Biochemist: The target is an Hpt domain-containing protein from Caulobacteraceae, and the binder is a nanobody, each numbered straight along its chain.
Target sequence: MSTDPLAALKRRFLDRCREDHDRLTAGLAGEELDRLVHRLAGIAGSFGFVELGETAARIDMARSEGVMPSRGDLEALSRALEALRDPDRSGAR
Starting nanobody: EVQLVESGGGLVQAGGSLRLSCVASGIDILLMVIAWYRQPPGNERDWVATILLDTVTYADSVKGRFTVSRDNAKNTLYLQMNSLEPEDTATYYCWDQILDIWGQGTLVTVSS

The two are predicted to dock like this:
Amino acid sequence: MSTDPLAALKRRFLDRCREDHDRLTAGLAGEELDRLVHRLAGIAGSFGFVELGETAARIDMARSEGVMPSRGDLEALSRALEALRDPDRSGAR
Amino acid sequence: EVQLVESGGGLVQAGGSLRLSCVASGIDILLMVIAWYRQPPGNERDWVATILLDTVTYADSVKGRFTVSRDNAKNTLYLQMNSLEPEDTATYYCWDQILDIWGQGTLVTVSS
């Protein structure tokens, strides 16, 4: 199980991303969305998901400034999370 | 379930040291990405440090004075705080960034 701690951490992160995607699809908004994007902005790049982290960071910044996030960024967030649901696609390739 | 419990807070004089503990239960602490945050009285929570495996990052305000370490056998994360200043007075929290789980906090008071 824990023979490679980085791989195990990445799996935990991907499992949480699956939940995040489900919540976002179900209409997650407000403070819950703020916490999700703040968390992703801080950690996604560490697992090699740079675009996810950057998209989350743009949404996080917009929300912190009182600005509405762009629809394009919200859609990109949803697509990036959806893509991570497939373990073969979530690898660092 | 998964819990984080901080301890080690207390009253200390300026220039002194304290070591805080964050004990994880329900999951191996090596499999968490833990951040230390602090909330000064009447203020917002401020980021202090984050550990992911062997990599630790620090806020500029504590760099060189605070050190994070992990004892996997005890499932515990430590925050060693040296050269404490009254401005370090706060409730200190540990936070699992993956699960979005916070501890209850431990109060550190630095007296002049």
Everything said here about structure or binding is inferred by computation; none of it has been observed in an experiment. Start with L53P/Q97R, which changes one residue in CDR2 and one in CDR3. Would this mutant be predicted to engage the target better than the starting design?

Structural biologist: No, the starting design is predicted to bind better, and by a wide margin. In it, the binder's L53 sits against P5, L6 and L9 of the target, while Q97 makes a backbone hydrogen bond to R39 and rests on I43. With both mutations, the model no longer settles on a dependable docking. One plausible reason is that R97 brings positive charge close to the target's R39, but the two mutations aren't separated. The starting design remains the current lead.

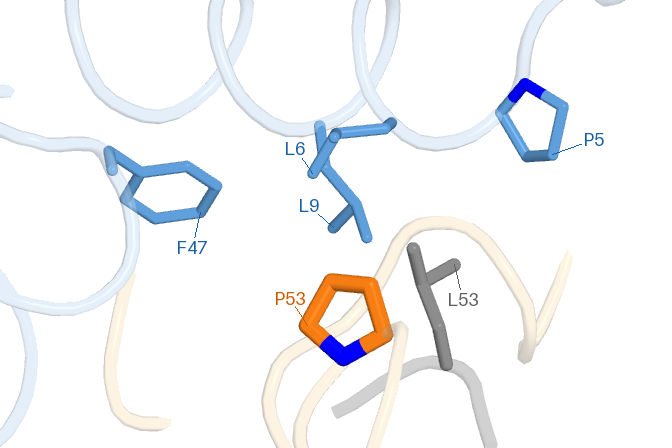
Close-up of L53P laid onto the earlier design's pose, with the old side chain in gray, the new one in orange and target residues P5, L6, L9 and F47 in blue. Only one of the repeated predictions is pictured each time, with dashes for its possible hydrogen bonds; some don't hold up in repeat predictions, and the text doesn't count them.

Biochemist: Rate L30I/L99P, in CDR1 and CDR3: is it expected to help, hurt or do nothing?

Structural biologist: It is expected to hurt, badly. L30 lies against the target's P5, and L99 uses its backbone to hydrogen-bond R16. The mutant gives no docking the model trusts, so there are no new contacts to compare. Isoleucine is as greasy as leucine and about the same size, so I'd suspect the proline, which constrains the backbone just where the backbone does the work. That is only an inference, since the two were changed together. The lead stays as it was.

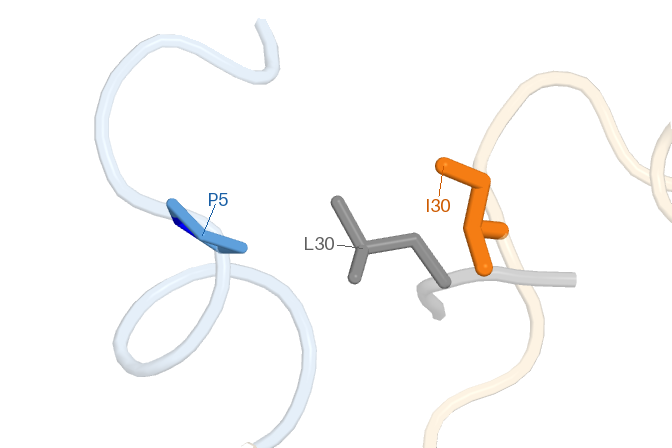
Close-up of L30I laid onto the earlier design's pose, with target residue P5.

Biochemist: Is L31I/T55N, in CDR1 and CDR2, predicted to be a favourable change for binding?

Structural biologist: Yes, favourable; the mutant is predicted to bind better and becomes the current lead. L31 offers the target only a backbone hydrogen bond to R12. I31 keeps that bond and also nestles against P5, A8, L9 and R12. The extra greasy contact probably contributes. Residue 55 has no lasting contact with the target as threonine or as asparagine, so the contacts give T55N no obvious role, though it was never tested alone.

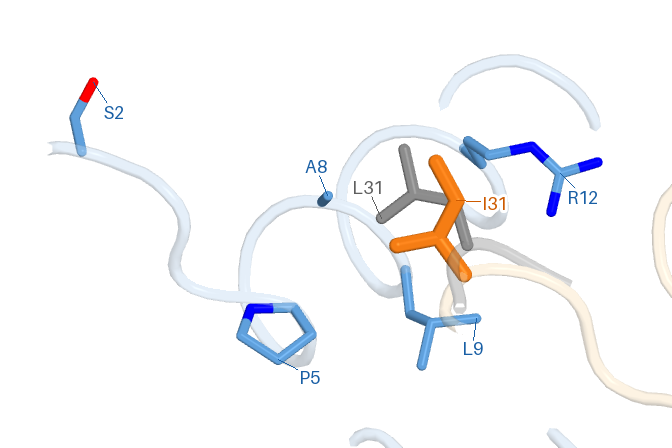
Close-up of L31I, with target residues S2, P5, A8, L9 and R12.

Biochemist: Now CDR3 alone, with I98F/D100N. Would that mutant be preferred over the current lead?

Structural biologist: No, the lead is predicted to bind better. I98 rests on R12 and makes backbone hydrogen bonds to R16 and R39. F98 touches more of the target, reaching L9, R12, F13 and I43, but both backbone bonds disappear. D100 has a salt bridge with R35, whereas N100 merely brushes R16. Asparagine carries no charge, so it can't replace that salt bridge, which may be part of the cost. Elsewhere, I27 and I31 come away from R12 and Q97 leaves I43, while L52 gains L9 and Q97 gains a backbone bond to R16. The mutant is dropped.

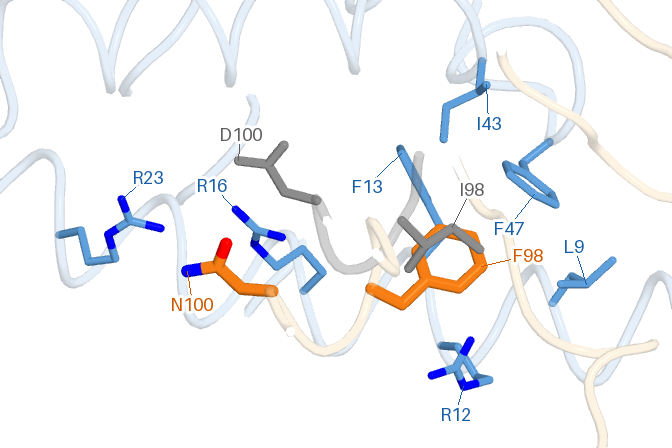
Close-up of I98F/D100N, with target residues L9, R12, F13, R16, R23, I43 and F47.

Biochemist: Next, one mutation in each loop: M32Q/L53T/W95S. Helps, hurts or neutral, by prediction?

Structural biologist: Hurts, and severely, according to the model. In the lead, M32 lightly grazes L9 and R12, L53 covers P5, L6 and L9, and W95 lies on R39. The mutant has no reliable predicted pose. All three replacements are polar and none is greasy, which probably suits the oily P5, L6 and L9 surface poorly. Which mutation does most of the damage can't be told. The lead is unchanged.

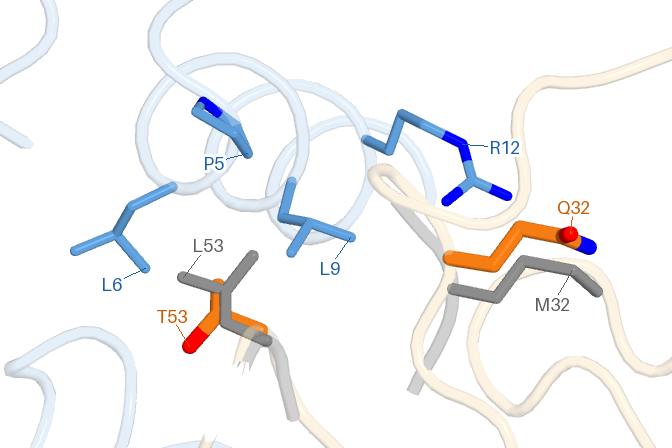
Close-up of L53T and M32Q, with target residues P5, L6, L9 and R12.

Biochemist: Could you say whether Q97F/L99D, both in CDR3, is computed to be favourable?

Structural biologist: Yes, favourable, and this mutant takes over as the lead. The side chain of Q97 hydrogen-bonds the backbone of R39 and touches I43. F97 bonds R39 through its own backbone instead, and its ring covers both R39 and I43. L99 contributes only a backbone bond to R16; D99 keeps it and adds a salt bridge with R12. An acid facing an arginine is a sensible match, though the gain belongs to the pair. W95 also picks up H38 and I98 picks up F13, while I98 gives up its backbone bond to R39.

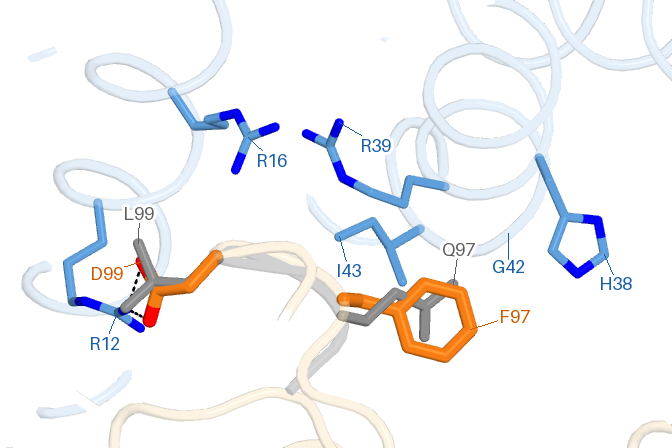
Close-up of Q97F/L99D, with target residues R12, R16, H38, R39, G42 and I43.

Biochemist: A set of four then: I27M/L30I in CDR1 and D96E/F97A in CDR3. Is the mutant expected to be preferred over the current lead?

Structural biologist: Yes, it is expected to bind better, and all four mutations are carried forward. M27 stays on R12 and I30 stays on P5, much as their predecessors did. The clearest gain is at 96: D96 only skims R12 in the lead, while E96 forms a salt bridge with it, perhaps because glutamate is longer. A97 keeps I43 but loses the R39 contacts of F97. W95 also leaves H38, I98 leaves F13, and D100 no longer rests on R39. The prediction improves despite those losses, and no single mutation can claim the credit.

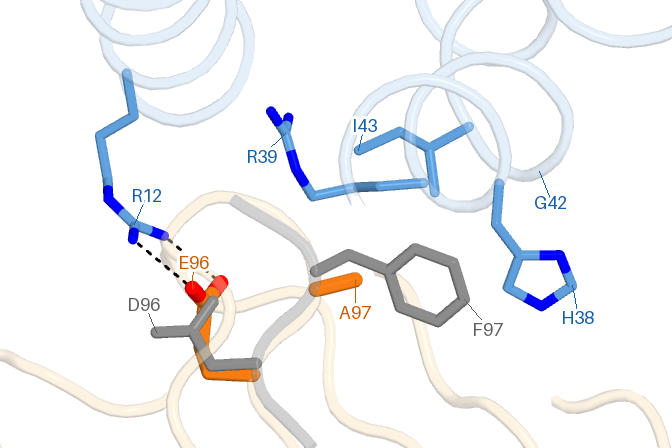
Close-up of F97A and D96E, with target residues R12, H38, R39, G42 and I43.

Biochemist: Rate V33L/L52M/W95E, one in each loop: predicted to help, hurt or be neutral?

Structural biologist: Predicted to help; this mutant is the new lead. V33 just grazes L9, R12, I43 and F47, whereas L33 sits firmly on I43 and F47. L52 has only light contact with L9, S46 and F47, and M52 covers all three. Larger or longer greasy side chains seem to fill this part of the interface better. Residue 95 has no steady contact before or after, so the role of W95E is unclear. I98 gains F47, and A97 loses I43.

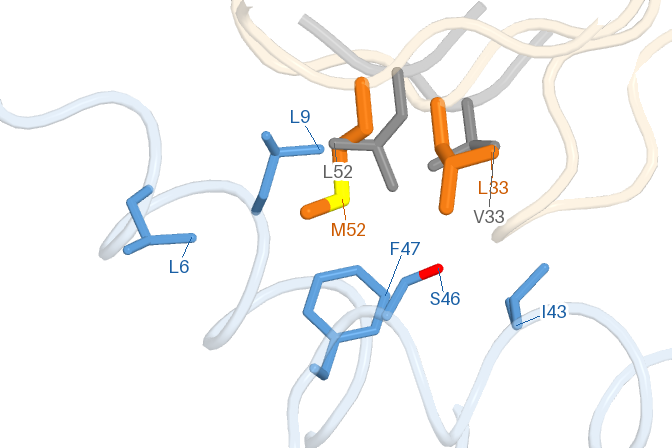
Close-up of V33L and L52M, with target residues L6, L9, I43, S46 and F47.

Biochemist: What about I31E/I98D/D100Q, in CDR1 and CDR3? Is it a favourable change, as far as the model can say?

Structural biologist: No, unfavourable, with a large predicted loss. In the lead, I31 rests on P5 and A8 and keeps its backbone bond to R12. I98 covers R12 and F47 and has a backbone bond to R16, and D100 makes salt bridges with R16 and R39. The mutant yields no trustworthy pose. It puts charge at two greasy positions and removes it from an acidic one, a likely mismatch on all three counts. The lead stands.

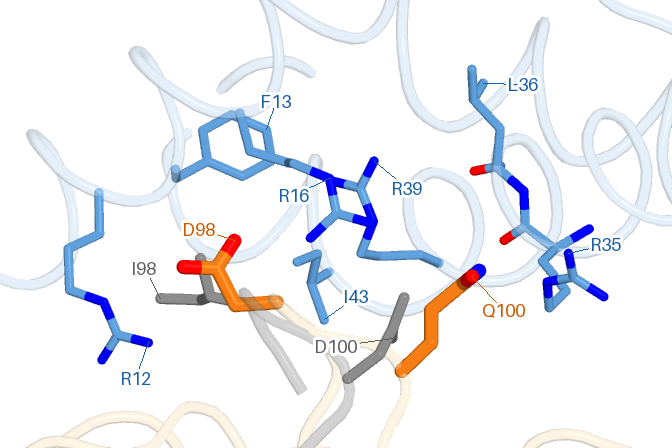
Close-up of I98D/D100Q, with target residues R12, F13, R16, R35, L36, R39 and I43.

Biochemist: I31E and D100Q come up again in I31E/M32W/L53K/D100Q, now with changes at 32 and 53. Would this mutant be predicted to beat the lead?

Structural biologist: No, the lead is predicted to be far better. The contacts at stake are those of I31 and D100 just described, the light touch of M32 on L9 and R12, and L53's hold on P5, L6 and L9. The model again finds no docking it can stand behind. Charged side chains at 31 and 53 probably fit poorly against such a greasy patch. The shared mutations don't settle which one matters, because each time they come with others. Nothing is carried forward.

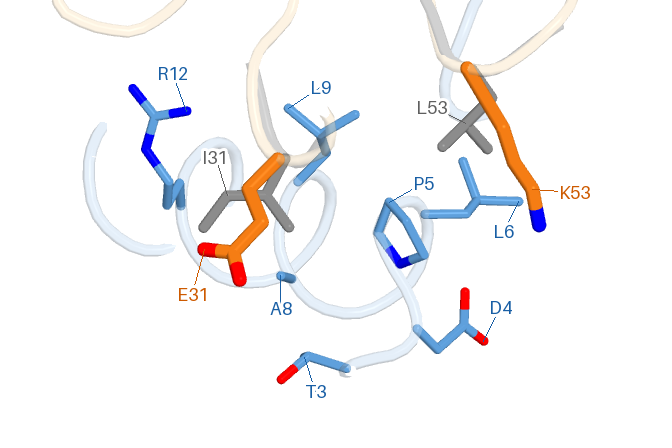
Close-up of I31E/L53K, with target residues T3, D4, P5, L6, A8, L9 and R12.

Biochemist: I30Q/I31L/L53N/D100E touches all three loops. Does the prediction say it helps, hurts or is neutral?

Structural biologist: It says it hurts, though less drastically than the previous mutant. Q30 and N53 only skim the surface that I30 and L53 cover: P5 for the first, P5, L6 and L9 for the second. L31 keeps P5 and the backbone bond to R12 but loses A8, and M52 comes off L9. E100 retains both salt bridges, with R16 and R39, and also lies against R39. So the loss more likely comes from the weakened greasy contacts than from residue 100. The lead is kept.

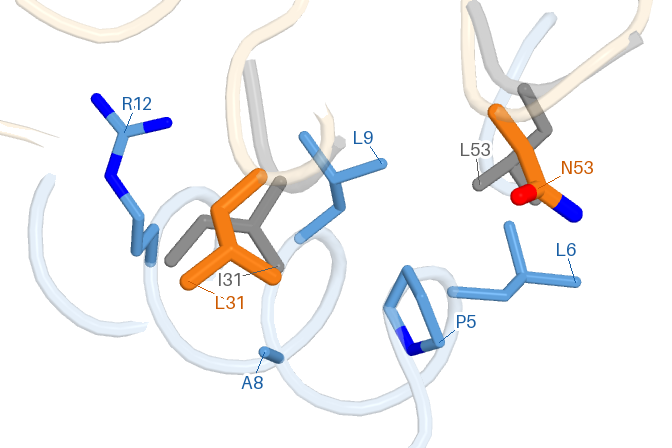
Close-up of I31L/L53N, with target residues P5, L6, A8, L9 and R12.

Biochemist: Is M52E/L53F/A97D, in CDR2 and CDR3, a favourable change on the model's reckoning?

Structural biologist: No, unfavourable, with a large predicted drop. M52 covers L9, S46 and F47; E52 exchanges all that for a hydrogen bond to S46. F53 holds P5 and L6 but loses L9, and I98 loses F47. Residue 97 grazes R39 and I43 either way. Placing a charged side chain beside L9 and F47 is the likeliest problem, though the three mutations came as a set. The lead doesn't change.

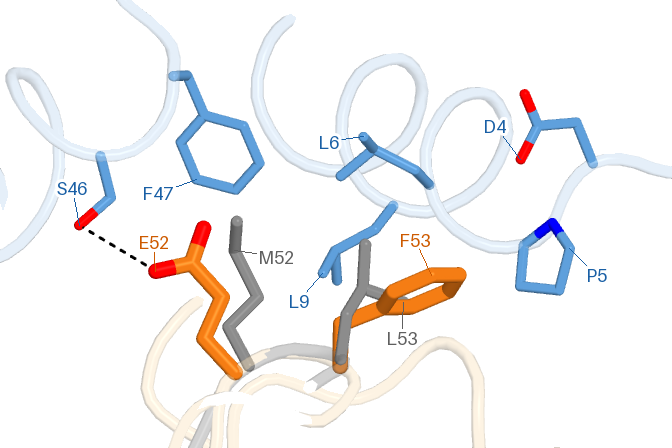
Close-up of L53F and M52E, with target residues D4, P5, L6, L9, S46 and F47.

Biochemist: Consider I30L/I31F/I98T, in CDR1 and CDR3. Would the mutant be preferred over the current lead, by prediction?

Structural biologist: No, the lead is predicted to be much the better binder. Yet most contacts survive. L30 still meets P5, F31 keeps P5 and the backbone bond to R12 but loses A8, and T98 keeps R12 and the backbone bond to R16 but loses F47. Threonine is smaller and more polar than isoleucine, which may explain the missing F47 contact. Two lost contacts don't really account for so large a drop. The mutant is set aside.

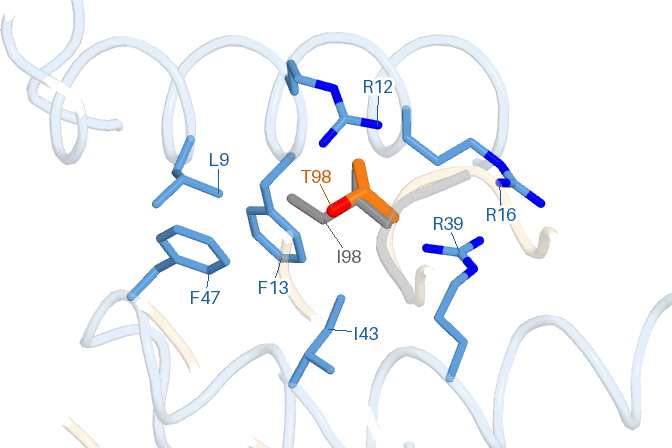
Close-up of I98T, with target residues L9, R12, F13, R16, R39, I43 and F47.

Biochemist: And I31T/D100S, in CDR1 and CDR3: expected to help, hurt or be neutral?

Structural biologist: Neutral; the model ranks it about level with the lead, which stays in place. T31 keeps everything I31 had: P5, A8 and the backbone bond to R12. S100 swaps the two salt bridges for one hydrogen bond to R16, and I98 gains L9. That new greasy contact may offset some of the lost charge pairing. At least in this pairing, an acid at 100 doesn't look indispensable.

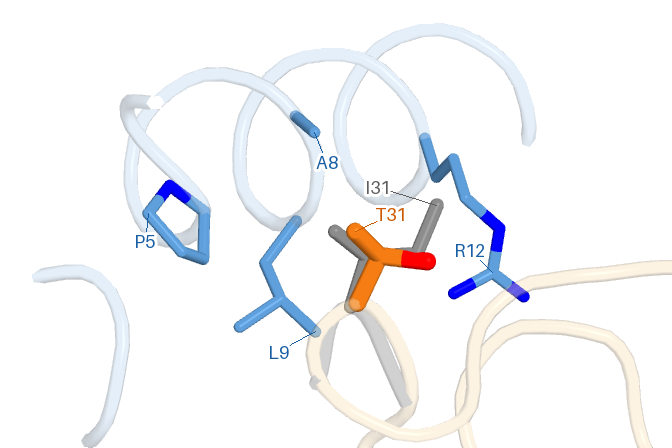
Close-up of I31T, with target residues P5, A8, L9 and R12.

Biochemist: Could you say whether I31L/L33S/E96K/I98W, in CDR1 and CDR3, is predicted to be favourable?

Structural biologist: No, unfavourable, and heavily so. The lead has I31 on P5 and A8, L33 on I43 and F47, E96 in a salt bridge with R12, and I98 on R12 and F47. The mutant has no pose the model is sure of. E96K stands out, because it turns an attraction to R12 into a likely repulsion, but its share can't be separated from the other three. The lead remains.

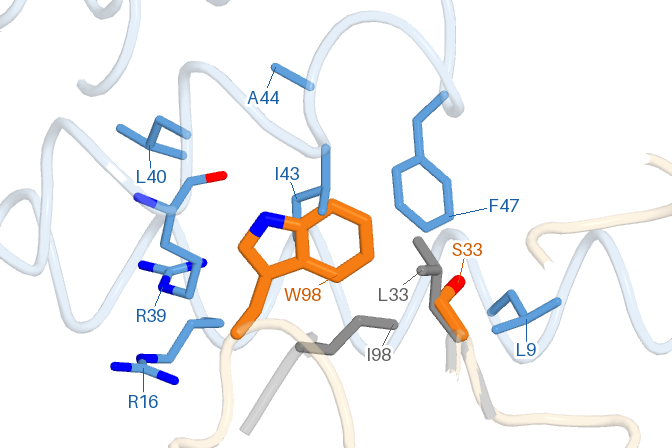
Close-up of I98W/L33S laid onto the earlier design's pose, with target residues L9, R16, R39, L40, I43, A44 and F47.

Biochemist: E96T/D99W changes two neighbouring parts of CDR3. Would it be predicted to outperform the lead?

Structural biologist: No, the lead is predicted to be far better. E96 and D99 both form salt bridges with the target's R12, and neither threonine nor tryptophan has a charge to do the same. The model finds no convincing pose for the mutant. Losing both acids at once is the probable cause, though how much each matters is unresolved.

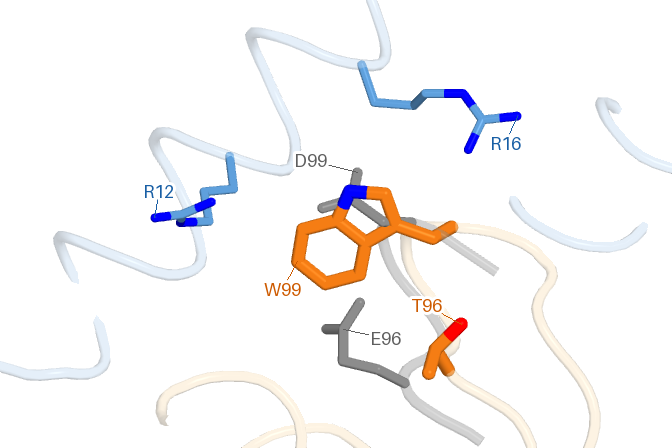
Close-up of D99W/E96T, with target residues R12 and R16.

Biochemist: So which design finishes on top?

Structural biologist: The lead set by V33L/L52M/W95E, which is predicted to bind far better than the starting nanobody.
Final nanobody: EVQLVESGGGLVQAGGSLRLSCVASGMDIIIMLIAWYRQPPGNERDWVATIMLDNVTYADSVKGRFTVSRDNAKNTLYLQMNSLEPEDTATYYCEEAIDDIWGQGTLVTVSS

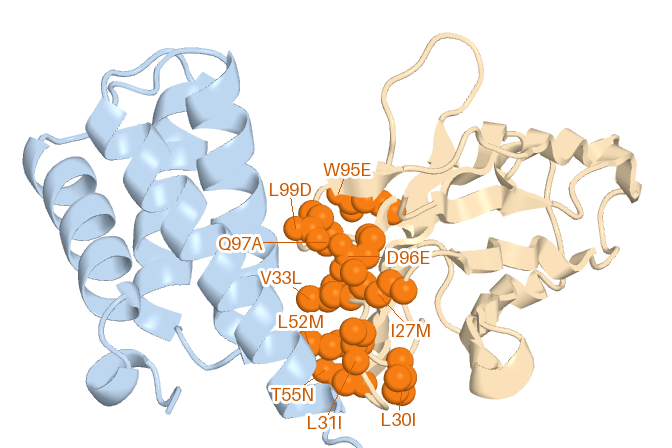
The whole final complex, with the target in pale blue, the binder in pale orange and the side chains that differ from the start as orange spheres.

Biochemist: What, then, does this target want from a binder?

Structural biologist: The predictions favor a greasy surface flanked by acids. In CDR1 and CDR2, I30, I31 and L53 cover the target's P5, with L53 also reaching L6 and L9, while L33 and M52 fill the area around I43, S46 and F47. Leucine at 53 looks hardest to replace: proline, threonine, lysine, asparagine and phenylalanine all appear in losing mutants, though always in company. Position 31 takes isoleucine, and threonine seems tolerable; glutamate there is best avoided.

Biochemist: And CDR3?

Structural biologist: E96 and D99 answer R12, so acids are favored at both. D100 pairs with R16 and R39, but the level result with serine makes that charge helpful at most, not essential. I98 links the two regions, touching R12 and F47; phenylalanine, aspartate, threonine and tryptophan there all occur in mutants that lose. Position 97 accepts phenylalanine or alanine, while arginine and aspartate appear only in losing sets. The things to avoid, then, are charge or polarity on the greasy patch, positive charge facing the target's arginines, and proline at 53 or 99. Since most mutations were tested in groups, these are leanings rather than rules.